# An antibody Fv against a Bacillales acylphosphatase

The starting design is an antibody Fv whose heavy chain sits against the target's loops, while its light chain reaches across a helix to the C-terminus. All structures and binding changes here come from a computational model, not from measurement.

Target, acylphosphatase from Bacillales: MVRKRIVVHGRVQGVGFRYHVYQQALRLGIHGWVKNLPDGTVEIDAEGPASRMEPFVEAVKKGSPASKVTHLDIRDAEPAGFQQFEIRY

Starting design: VH: QVQLVQSGAEVKKPGASVKVSCKASGYTFTGNVMHWVRQAPGQGLEYMGWIYEDDGSTNYAQKFQGRVTMTRDTSISTVYMEVRRLRSDDTAVYYCATQRGWEFVWGQGTLVTVSS VL: DIVMTQSPSSLSASVGDRVTITCRASQNILKDLHWYQHEPGKAPKLLIYAANKLAGGVTSRFSGSGSGTDFTLTISTLQPEDFATYYCLQNLIVPYTFGGGTKVDIK

Here is the predicted structure of the unmutated complex.
Amino acid sequence: MVRKRIVVHGRVQGVGFRYHVYQQALRLGIHGWVKNLPDGTVEIDAEGPASRMEPFVEAVKKGSPASKVTHLDIRDAEPAGFQQFEIRY
Amino acid sequence: QVQLVQSGAEVKKPGASVKVSCKASGYTFTGNVMHWVRQAPGQGLEYMGWIYEDDGSTNYAQKFQGRVTMTRDTSISTVYMEVRRLRSDDTAVYYCATQRGWEFVWGQGTLVTVSS
Amino acid sequence: DIVMTQSPSSLSASVGDRVTITCRASQNILKDLHWYQHEPGKAPKLLIYAANKLAGGVTSRFSGSGSGTDFTLTISTLQPEDFATYYCLQNLIVPYTFGGGTKVDIK
């Protein structure tokens, strides 16, 4: 189990990006959360097997059809034991 | 704090055009999307579309395709929304809005009256 | 597009009444459902976000509930300033969509 804290930069709010991340997390079995930040970025806290995390991060980089991801800030964290993936506010 | 300030009310005749401005402050203009919504008298809120502030690309609700043009000027942090070939049923208050986190921050509204 | 169906479209009520308004989404929108109060000539005012969270500065007379497709806004004790039109909004799935509104009139 690995945990990644991700801040997504670019044209990522108002474009269905949180829903894209949510669907990818469900598809890949990633737990955690996604949230729009007031500065226009999107924050993700993701936890899952390393083999699933890699494709999850690639799906985040791809983004939703209307989005344009320009940069990810990624850092590792100790597993927190998330049991689901949710959209936070 | 994020603020959106719109241009003043307008009175137009059928067949004319109107261009409403929305000046943004309190955030990085090129990092966001500007949405436009209107409300006709006695009616509900109606979504018109959006413009990306960074490159000016647009997405219009199907009802407004071909009559609405949105543009922006990044040097003054301003978005414009133009409705052409105005009809009496285009009489409405027009709002710009931008998403801050999970909520919209709204402009004060611009009344456009179309009367012969 | 997600269709948001509000009910009722209008209602008449007296000060002090409990008012309940519903909103149904045509597909699952999780908890991404927000309630706005709208008075003519003013910008819409956010009341409830994420289905059940009270927006800053909003009186606790307003509350929300629901998830998935069925959502409810409740005004526990209607006050004179609450006579307005109320809208639900989903802004999870593009294009974002509003309900048709519920006009609350004085009886």

Binder residues carry the prefix H: (heavy) or L: (light), and unprefixed residues belong to the target. Numbering is sequential along each chain and follows no antibody scheme.

CDR-H2 meets Arg11, the CDR-H3 backbone hydrogen-bonds to Gln13 and Asn36, and CDR-L3 runs along Gly14, Val15, Arg18 and Tyr19. CDR-L1 and CDR-L2 flank Tyr89. Each mutant is built on, and compared with, the best design so far, called the template.

## The Arg11 loop and the helix

H:Y52E/H:R100K/L:L30I/L:D32K alters both chains. H:Tyr52 rests against Arg11, H:Arg100 grazes Gln13 and Pro38, L:Leu30 contacts Tyr22 and Ile87, and L:Asp32 pairs with Arg18 and hydrogen-bonds to Tyr89. The mutant is a far worse binder by prediction, with no reliable placement on the target. Lysine beside Arg18 may turn attraction into repulsion, though no replacement is isolated.

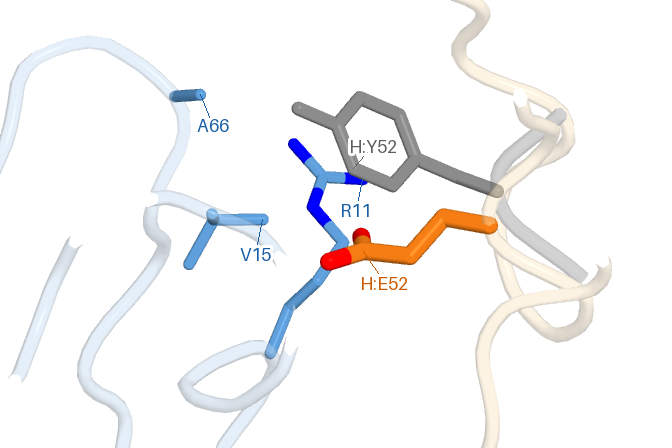
H:Y52E near Arg11, Val15 and Ala66, with the mutant laid onto the earlier pose (old side chain gray, new one orange, target residues blue). In every panel, a dashed line is a polar contact in that particular model; some don't hold up in repeat predictions, and the text doesn't count them.

In H:V33N/H:R100K, the old valine lightly touches Arg11, Gln13 and Val15, and the arginine skims Gln13 and Pro38. The consequence is greatly weakened predicted binding. The model finds no convincing pose, and such slight contacts do not explain why.

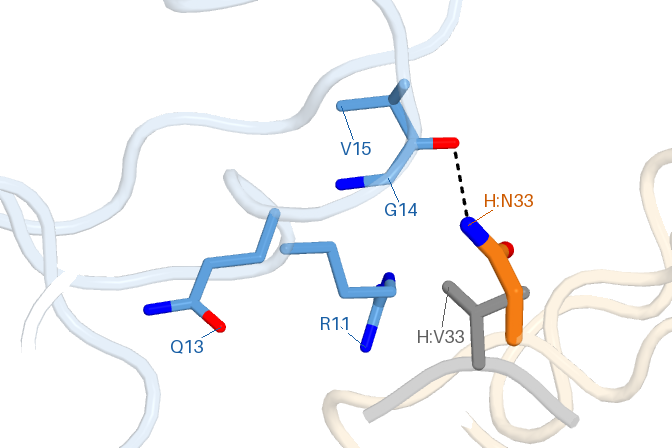
H:V33N beside Arg11, Gln13, Gly14 and Val15.

L:L92A shortens a leucine that lies against Tyr19 and Ile87. Against the template, it is predicted to be far worse. No dependable pose remains, suggesting that this hydrophobic patch needs more bulk than a methyl group supplies.

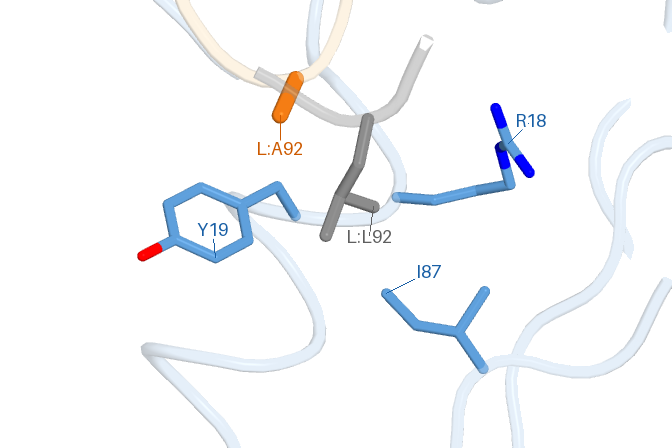
L:L92A with Arg18, Tyr19 and Ile87.

H:Y52D replaces the ring resting on Arg11 with a short acid. It is a better binder in the model and becomes the template. H:Asp52 stays against Arg11 and adds a salt bridge to it, while H:Asp55 gains one to Lys68. Charge pairing probably suits this basic patch better than aromatic contact alone.

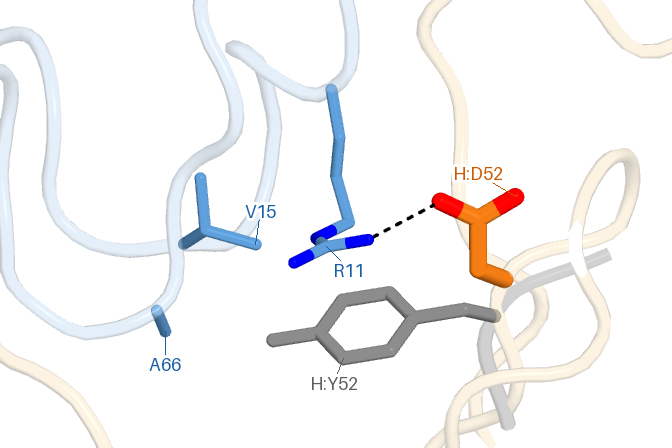
H:Y52D with Arg11, Val15 and Ala66.

## CDR-H3 and the light-chain face

H:G101L/L:L92F/L:V94L/L:Y96A changes both CDR3 loops. The H:Gly101 backbone bonds to Gln13 and Asn36, L:Leu92 covers Tyr19 and Ile87, L:Val94 meets Val15, and L:Tyr96 meets Gly14. The predicted consequence is much weaker binding.

The pose shifts. H:Leu101 lies against Asn36, Leu37 and Pro38 without the glycine's hydrogen bonds, and L:Ala96 has no lasting contact. L:Phe92 and L:Leu94 form backbone bonds with the Gly14–Gly16 stretch, but H:Asp55 loses Arg11 and L:Leu30 loses Tyr22. Added bulk may push the Fv out of register.

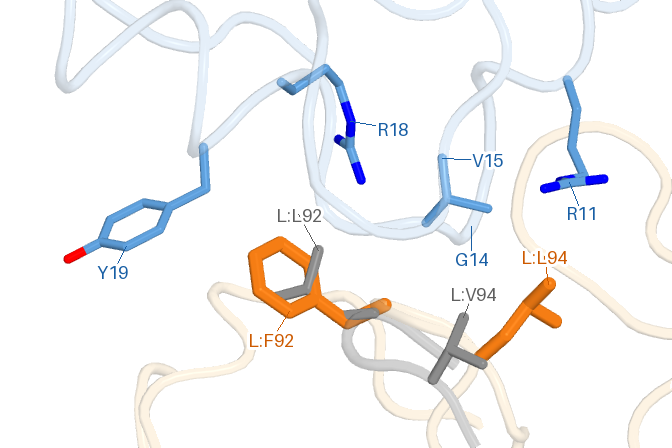
L:L92F/L:V94L near Gly14, Val15, Arg18 and Tyr19, with the old binder laid onto the new pose.

H:G101D/L:A50R puts charges in place of the glycine bonded to Gln13 and Asn36 and the alanine touching Tyr89. Relative to the template, the prediction is far worse, and the Fv has no trustworthy pose. Either site may lack room for a larger residue.

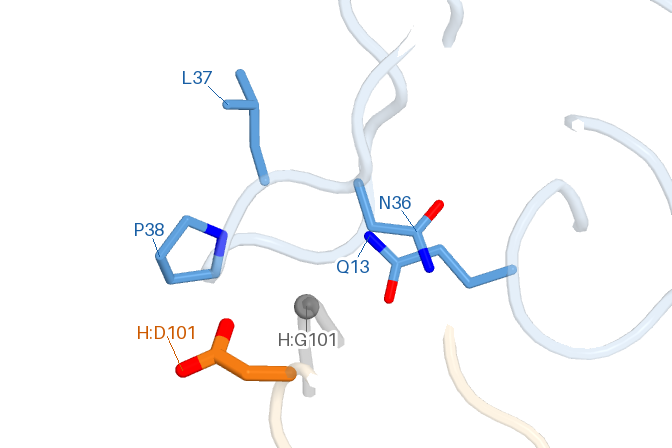
H:G101D among Gln13, Asn36, Leu37 and Pro38.

L:D32N/L:V94L neutralizes the aspartate engaging Arg18 and Tyr89 and enlarges the valine on Val15. This gives a worse predicted binder. L:Asn32 hydrogen-bonds to both partners but cannot form the salt bridge, and L:Leu94 still meets Val15. The lost charge is a plausible cause, although the leucine may contribute.

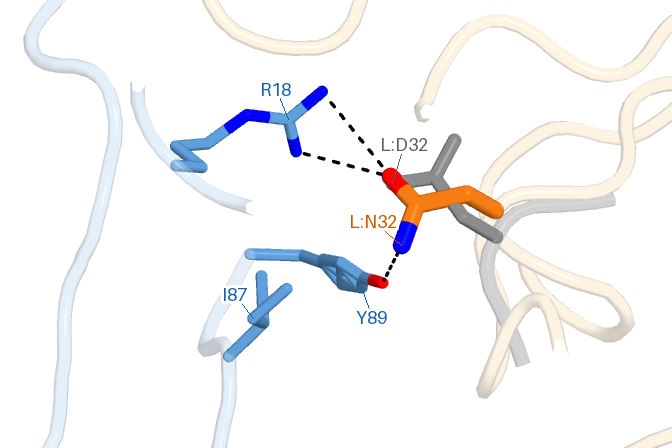
L:D32N with Arg18, Ile87 and Tyr89.

H:R100V/L:V94W replaces the arginine skimming Gln13 and Pro38 and the valine on Val15. The consequence is weakened binding in the model. H:Val100 keeps the same faint contacts, whereas L:Trp94 leaves Val15 and only brushes Gly14. The indole may be too large here, and a new bond from L:Tyr96 to the Gly16 backbone does not appear to compensate.

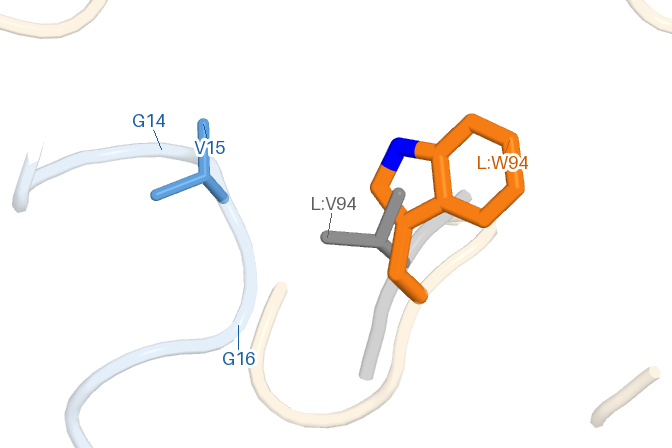
L:V94W beside Gly14, Val15 and Gly16.

L:V94I adds one carbon to that same valine on Val15. Mutant and template are predicted to be about equivalent, so valine stays. Isoleucine keeps the contact, and its extra carbon seems to find little more to bury.

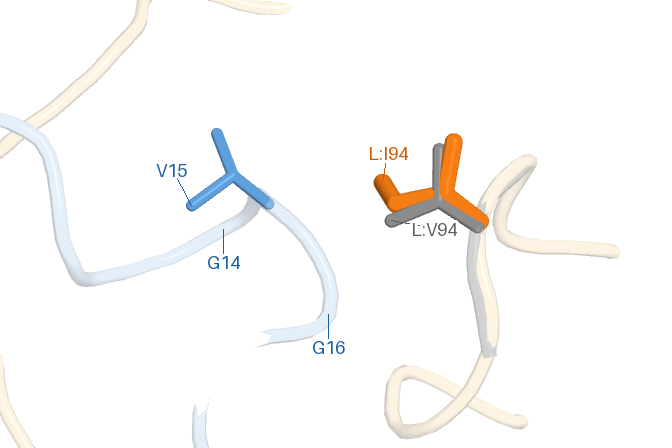
L:V94I beside Gly14, Val15 and Gly16.

## CDR-H2 and its surroundings

H:S57N replaces a serine at the fringe of Arg11. Essentially no change in binding is predicted, and the serine is kept. Asparagine is just as peripheral, which probably explains the tolerance.

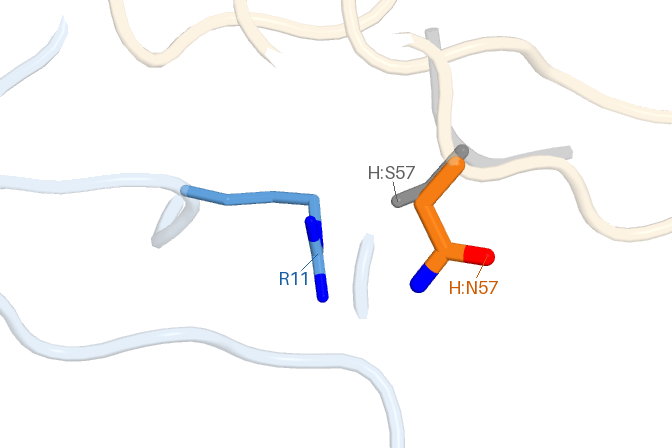
H:S57N next to Arg11.

H:W50Q/H:D52Q swaps out the tryptophan lying against Arg11 and the aspartate paired with it. The computed consequence is sharply weakened binding, with no credible pose. Glutamines supply neither a broad ring nor a negative charge, and either loss could matter.

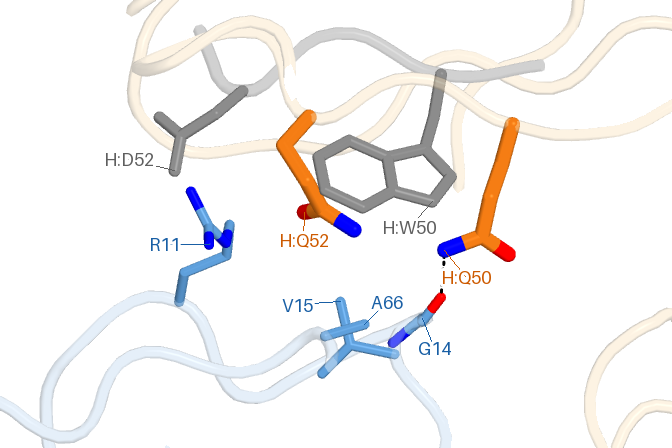
H:W50Q/H:D52Q with Arg11, Gly14, Val15 and Ala66.

H:N32L/H:W50A replaces an asparagine that grazes Gln13 and Gly40, along with the tryptophan on Arg11. Compared with the template, it is predicted to be far worse, and the model cannot place it reliably. Losing the indole is the likelier cause, although H:Trp50 is never changed alone.

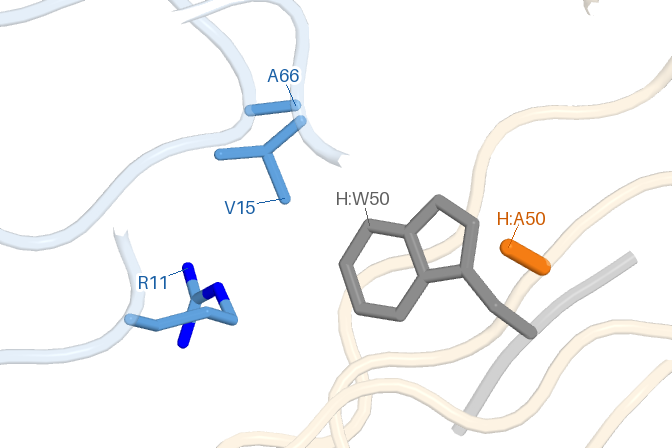
H:W50A with Arg11, Val15 and Ala66.

## Around Arg18, Pro38 and Arg11

L:D32S trims the aspartate that bridges to Arg18 and both touches and hydrogen-bonds to Tyr89. It is a worse binder by prediction. Serine keeps only the hydrogen bond, and L:Leu92 loses Ile87. Together with the asparagine and lysine mutants, this suggests that the position favors an acid.

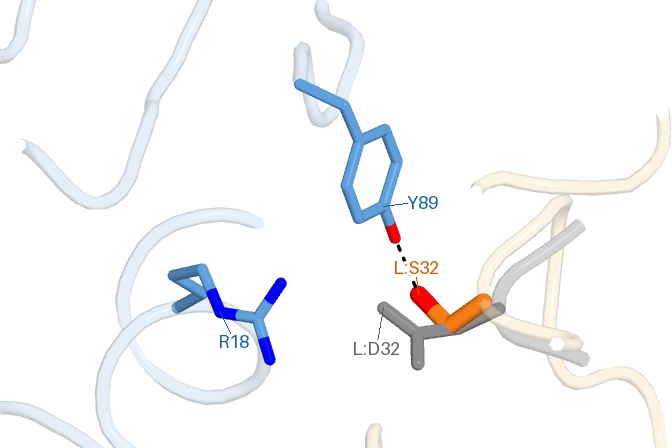
L:D32S with Arg18 and Tyr89.

L:N91E/L:Y96W replaces an asparagine whose backbone bonds to Arg18 and the tyrosine against Gly14. The consequence is greatly strengthened predicted binding, and both replacements enter the template. L:Glu91 forms a salt bridge with Arg18, L:Trp96 only brushes Gly14, and H:Gly101 gains a backbone bond to Leu37. The new charge pair is an attractive explanation, but its share cannot be separated from the tryptophan's.

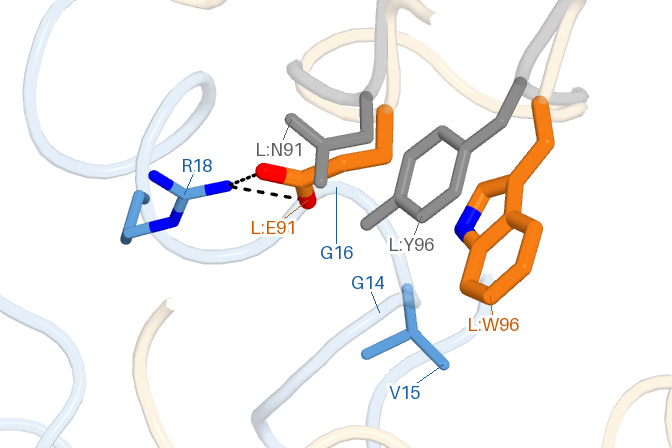
L:N91E/L:Y96W with Gly14, Val15, Gly16 and Arg18.

H:R100Y/L:V94L changes the arginine, which now hydrogen-bonds to the Pro38 backbone, and the valine on Val15. The prediction is worse than for the template. H:Tyr100 touches Pro38 without that bond, and L:Leu94 stays on Val15. Elsewhere H:Gly101 loses Leu37, H:Trp50 trades Val15 for Ala66, and L:Leu92 loses Arg18, so the bulkier pair may disturb the surrounding fit.

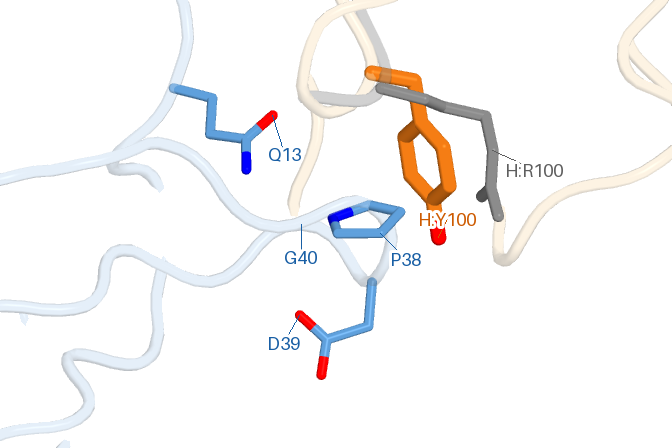
H:R100Y near Gln13, Pro38, Asp39 and Gly40.

H:D52N turns the acid paired with Arg11 into an amide of nearly the same shape. The result is a far worse predicted binder. Asparagine still touches Arg11, but the salt bridge is gone, which points to charge as the aspartate's main contribution.

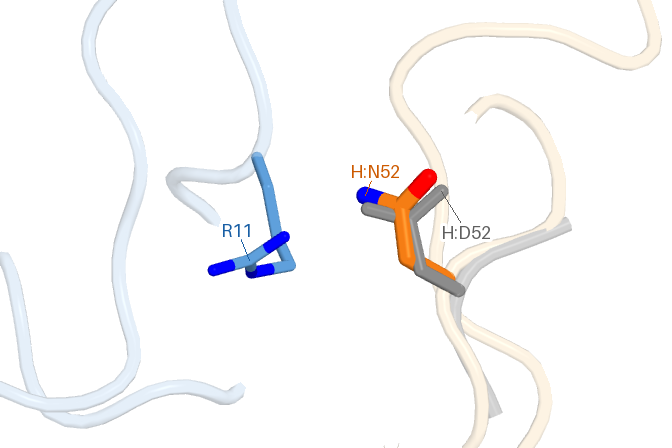
H:D52N next to Arg11.

## The CDR3 loops and their neighbors

In H:W102Y/H:F104L/L:A55H/L:V94P, the old tryptophan now only skims Tyr89, the phenylalanine and alanine have no steady contact with the target, and the valine meets Val15. The modelled consequence is strengthened binding, and the mutant becomes the template.

L:Pro94 touches both Val15 and Gly16, and L:His34 gains contact with Tyr89, although H:Gly101 loses its bond to Leu37. H:Tyr102 remains marginal, and H:Leu104 and L:His55 stay off the target. Proline may stiffen CDR-L3 in a useful shape, but the other replacements could act indirectly.

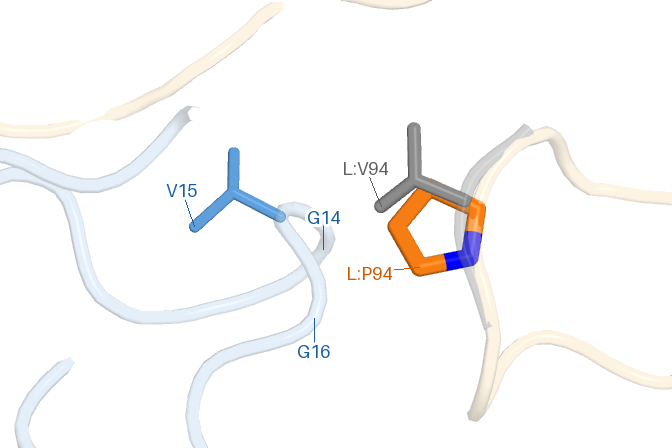
L:V94P against Gly14, Val15 and Gly16.

H:R100I replaces the arginine that bonds to the Pro38 backbone and lies against Asp39. It is predicted to be about level with the template, which keeps arginine. Isoleucine rests on Pro38 instead, so nonpolar contact may offset the lost interactions.

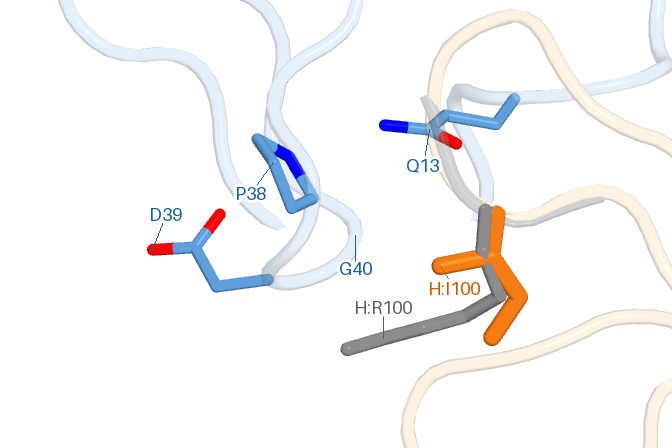
H:R100I near Gln13, Pro38, Asp39 and Gly40.

## The resulting interface

The best design carries H:Y52D/H:W102Y/H:F104L/L:A55H/L:N91E/L:V94P/L:Y96W. It has a confidently modelled interface and is predicted to bind far better than the starting design.

Final design: VH: QVQLVQSGAEVKKPGASVKVSCKASGYTFTGNVMHWVRQAPGQGLEYMGWIDEDDGSTNYAQKFQGRVTMTRDTSISTVYMEVRRLRSDDTAVYYCATQRGYELVWGQGTLVTVSS VL: DIVMTQSPSSLSASVGDRVTITCRASQNILKDLHWYQHEPGKAPKLLIYAANKLHGGVTSRFSGSGSGTDFTLTISTLQPEDFATYYCLQELIPPWTFGGGTKVDIK

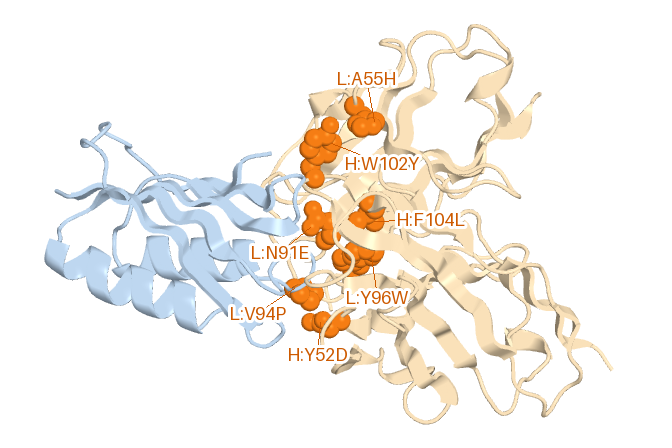
The whole final complex, with the target pale blue, the binder pale orange and side chains that differ from the start as orange spheres.

## What the target wants

The predictions favor acids facing the target's arginines. Arg11 pairs with H:Asp52 and H:Asp55, backed by the ring of H:Trp50, and H:Asp55 also reaches Lys68. Arg18 pairs with L:Asp32 and L:Glu91, the latter introduced together with L:Trp96. The clearest evidence is at H:52, where even the matching amide is a poor substitute.

They also favor a sizeable hydrophobic residue such as L:Leu92 over Tyr19 and Ile87, and a compact one (proline, valine or isoleucine) at L:94 against Val15. Glycine appears to suit H:101, where the backbone does the bonding to Gln13 and Asn36. H:57 tolerates asparagine and H:100 tolerates isoleucine.

The model disfavors neutralizing H:Asp52 or L:Asp32 and shrinking L:Leu92 to alanine. Removing H:Trp50, enlarging H:Gly101, and placing leucine or tryptophan at L:94 also look best avoided, though that evidence comes only from combined replacements.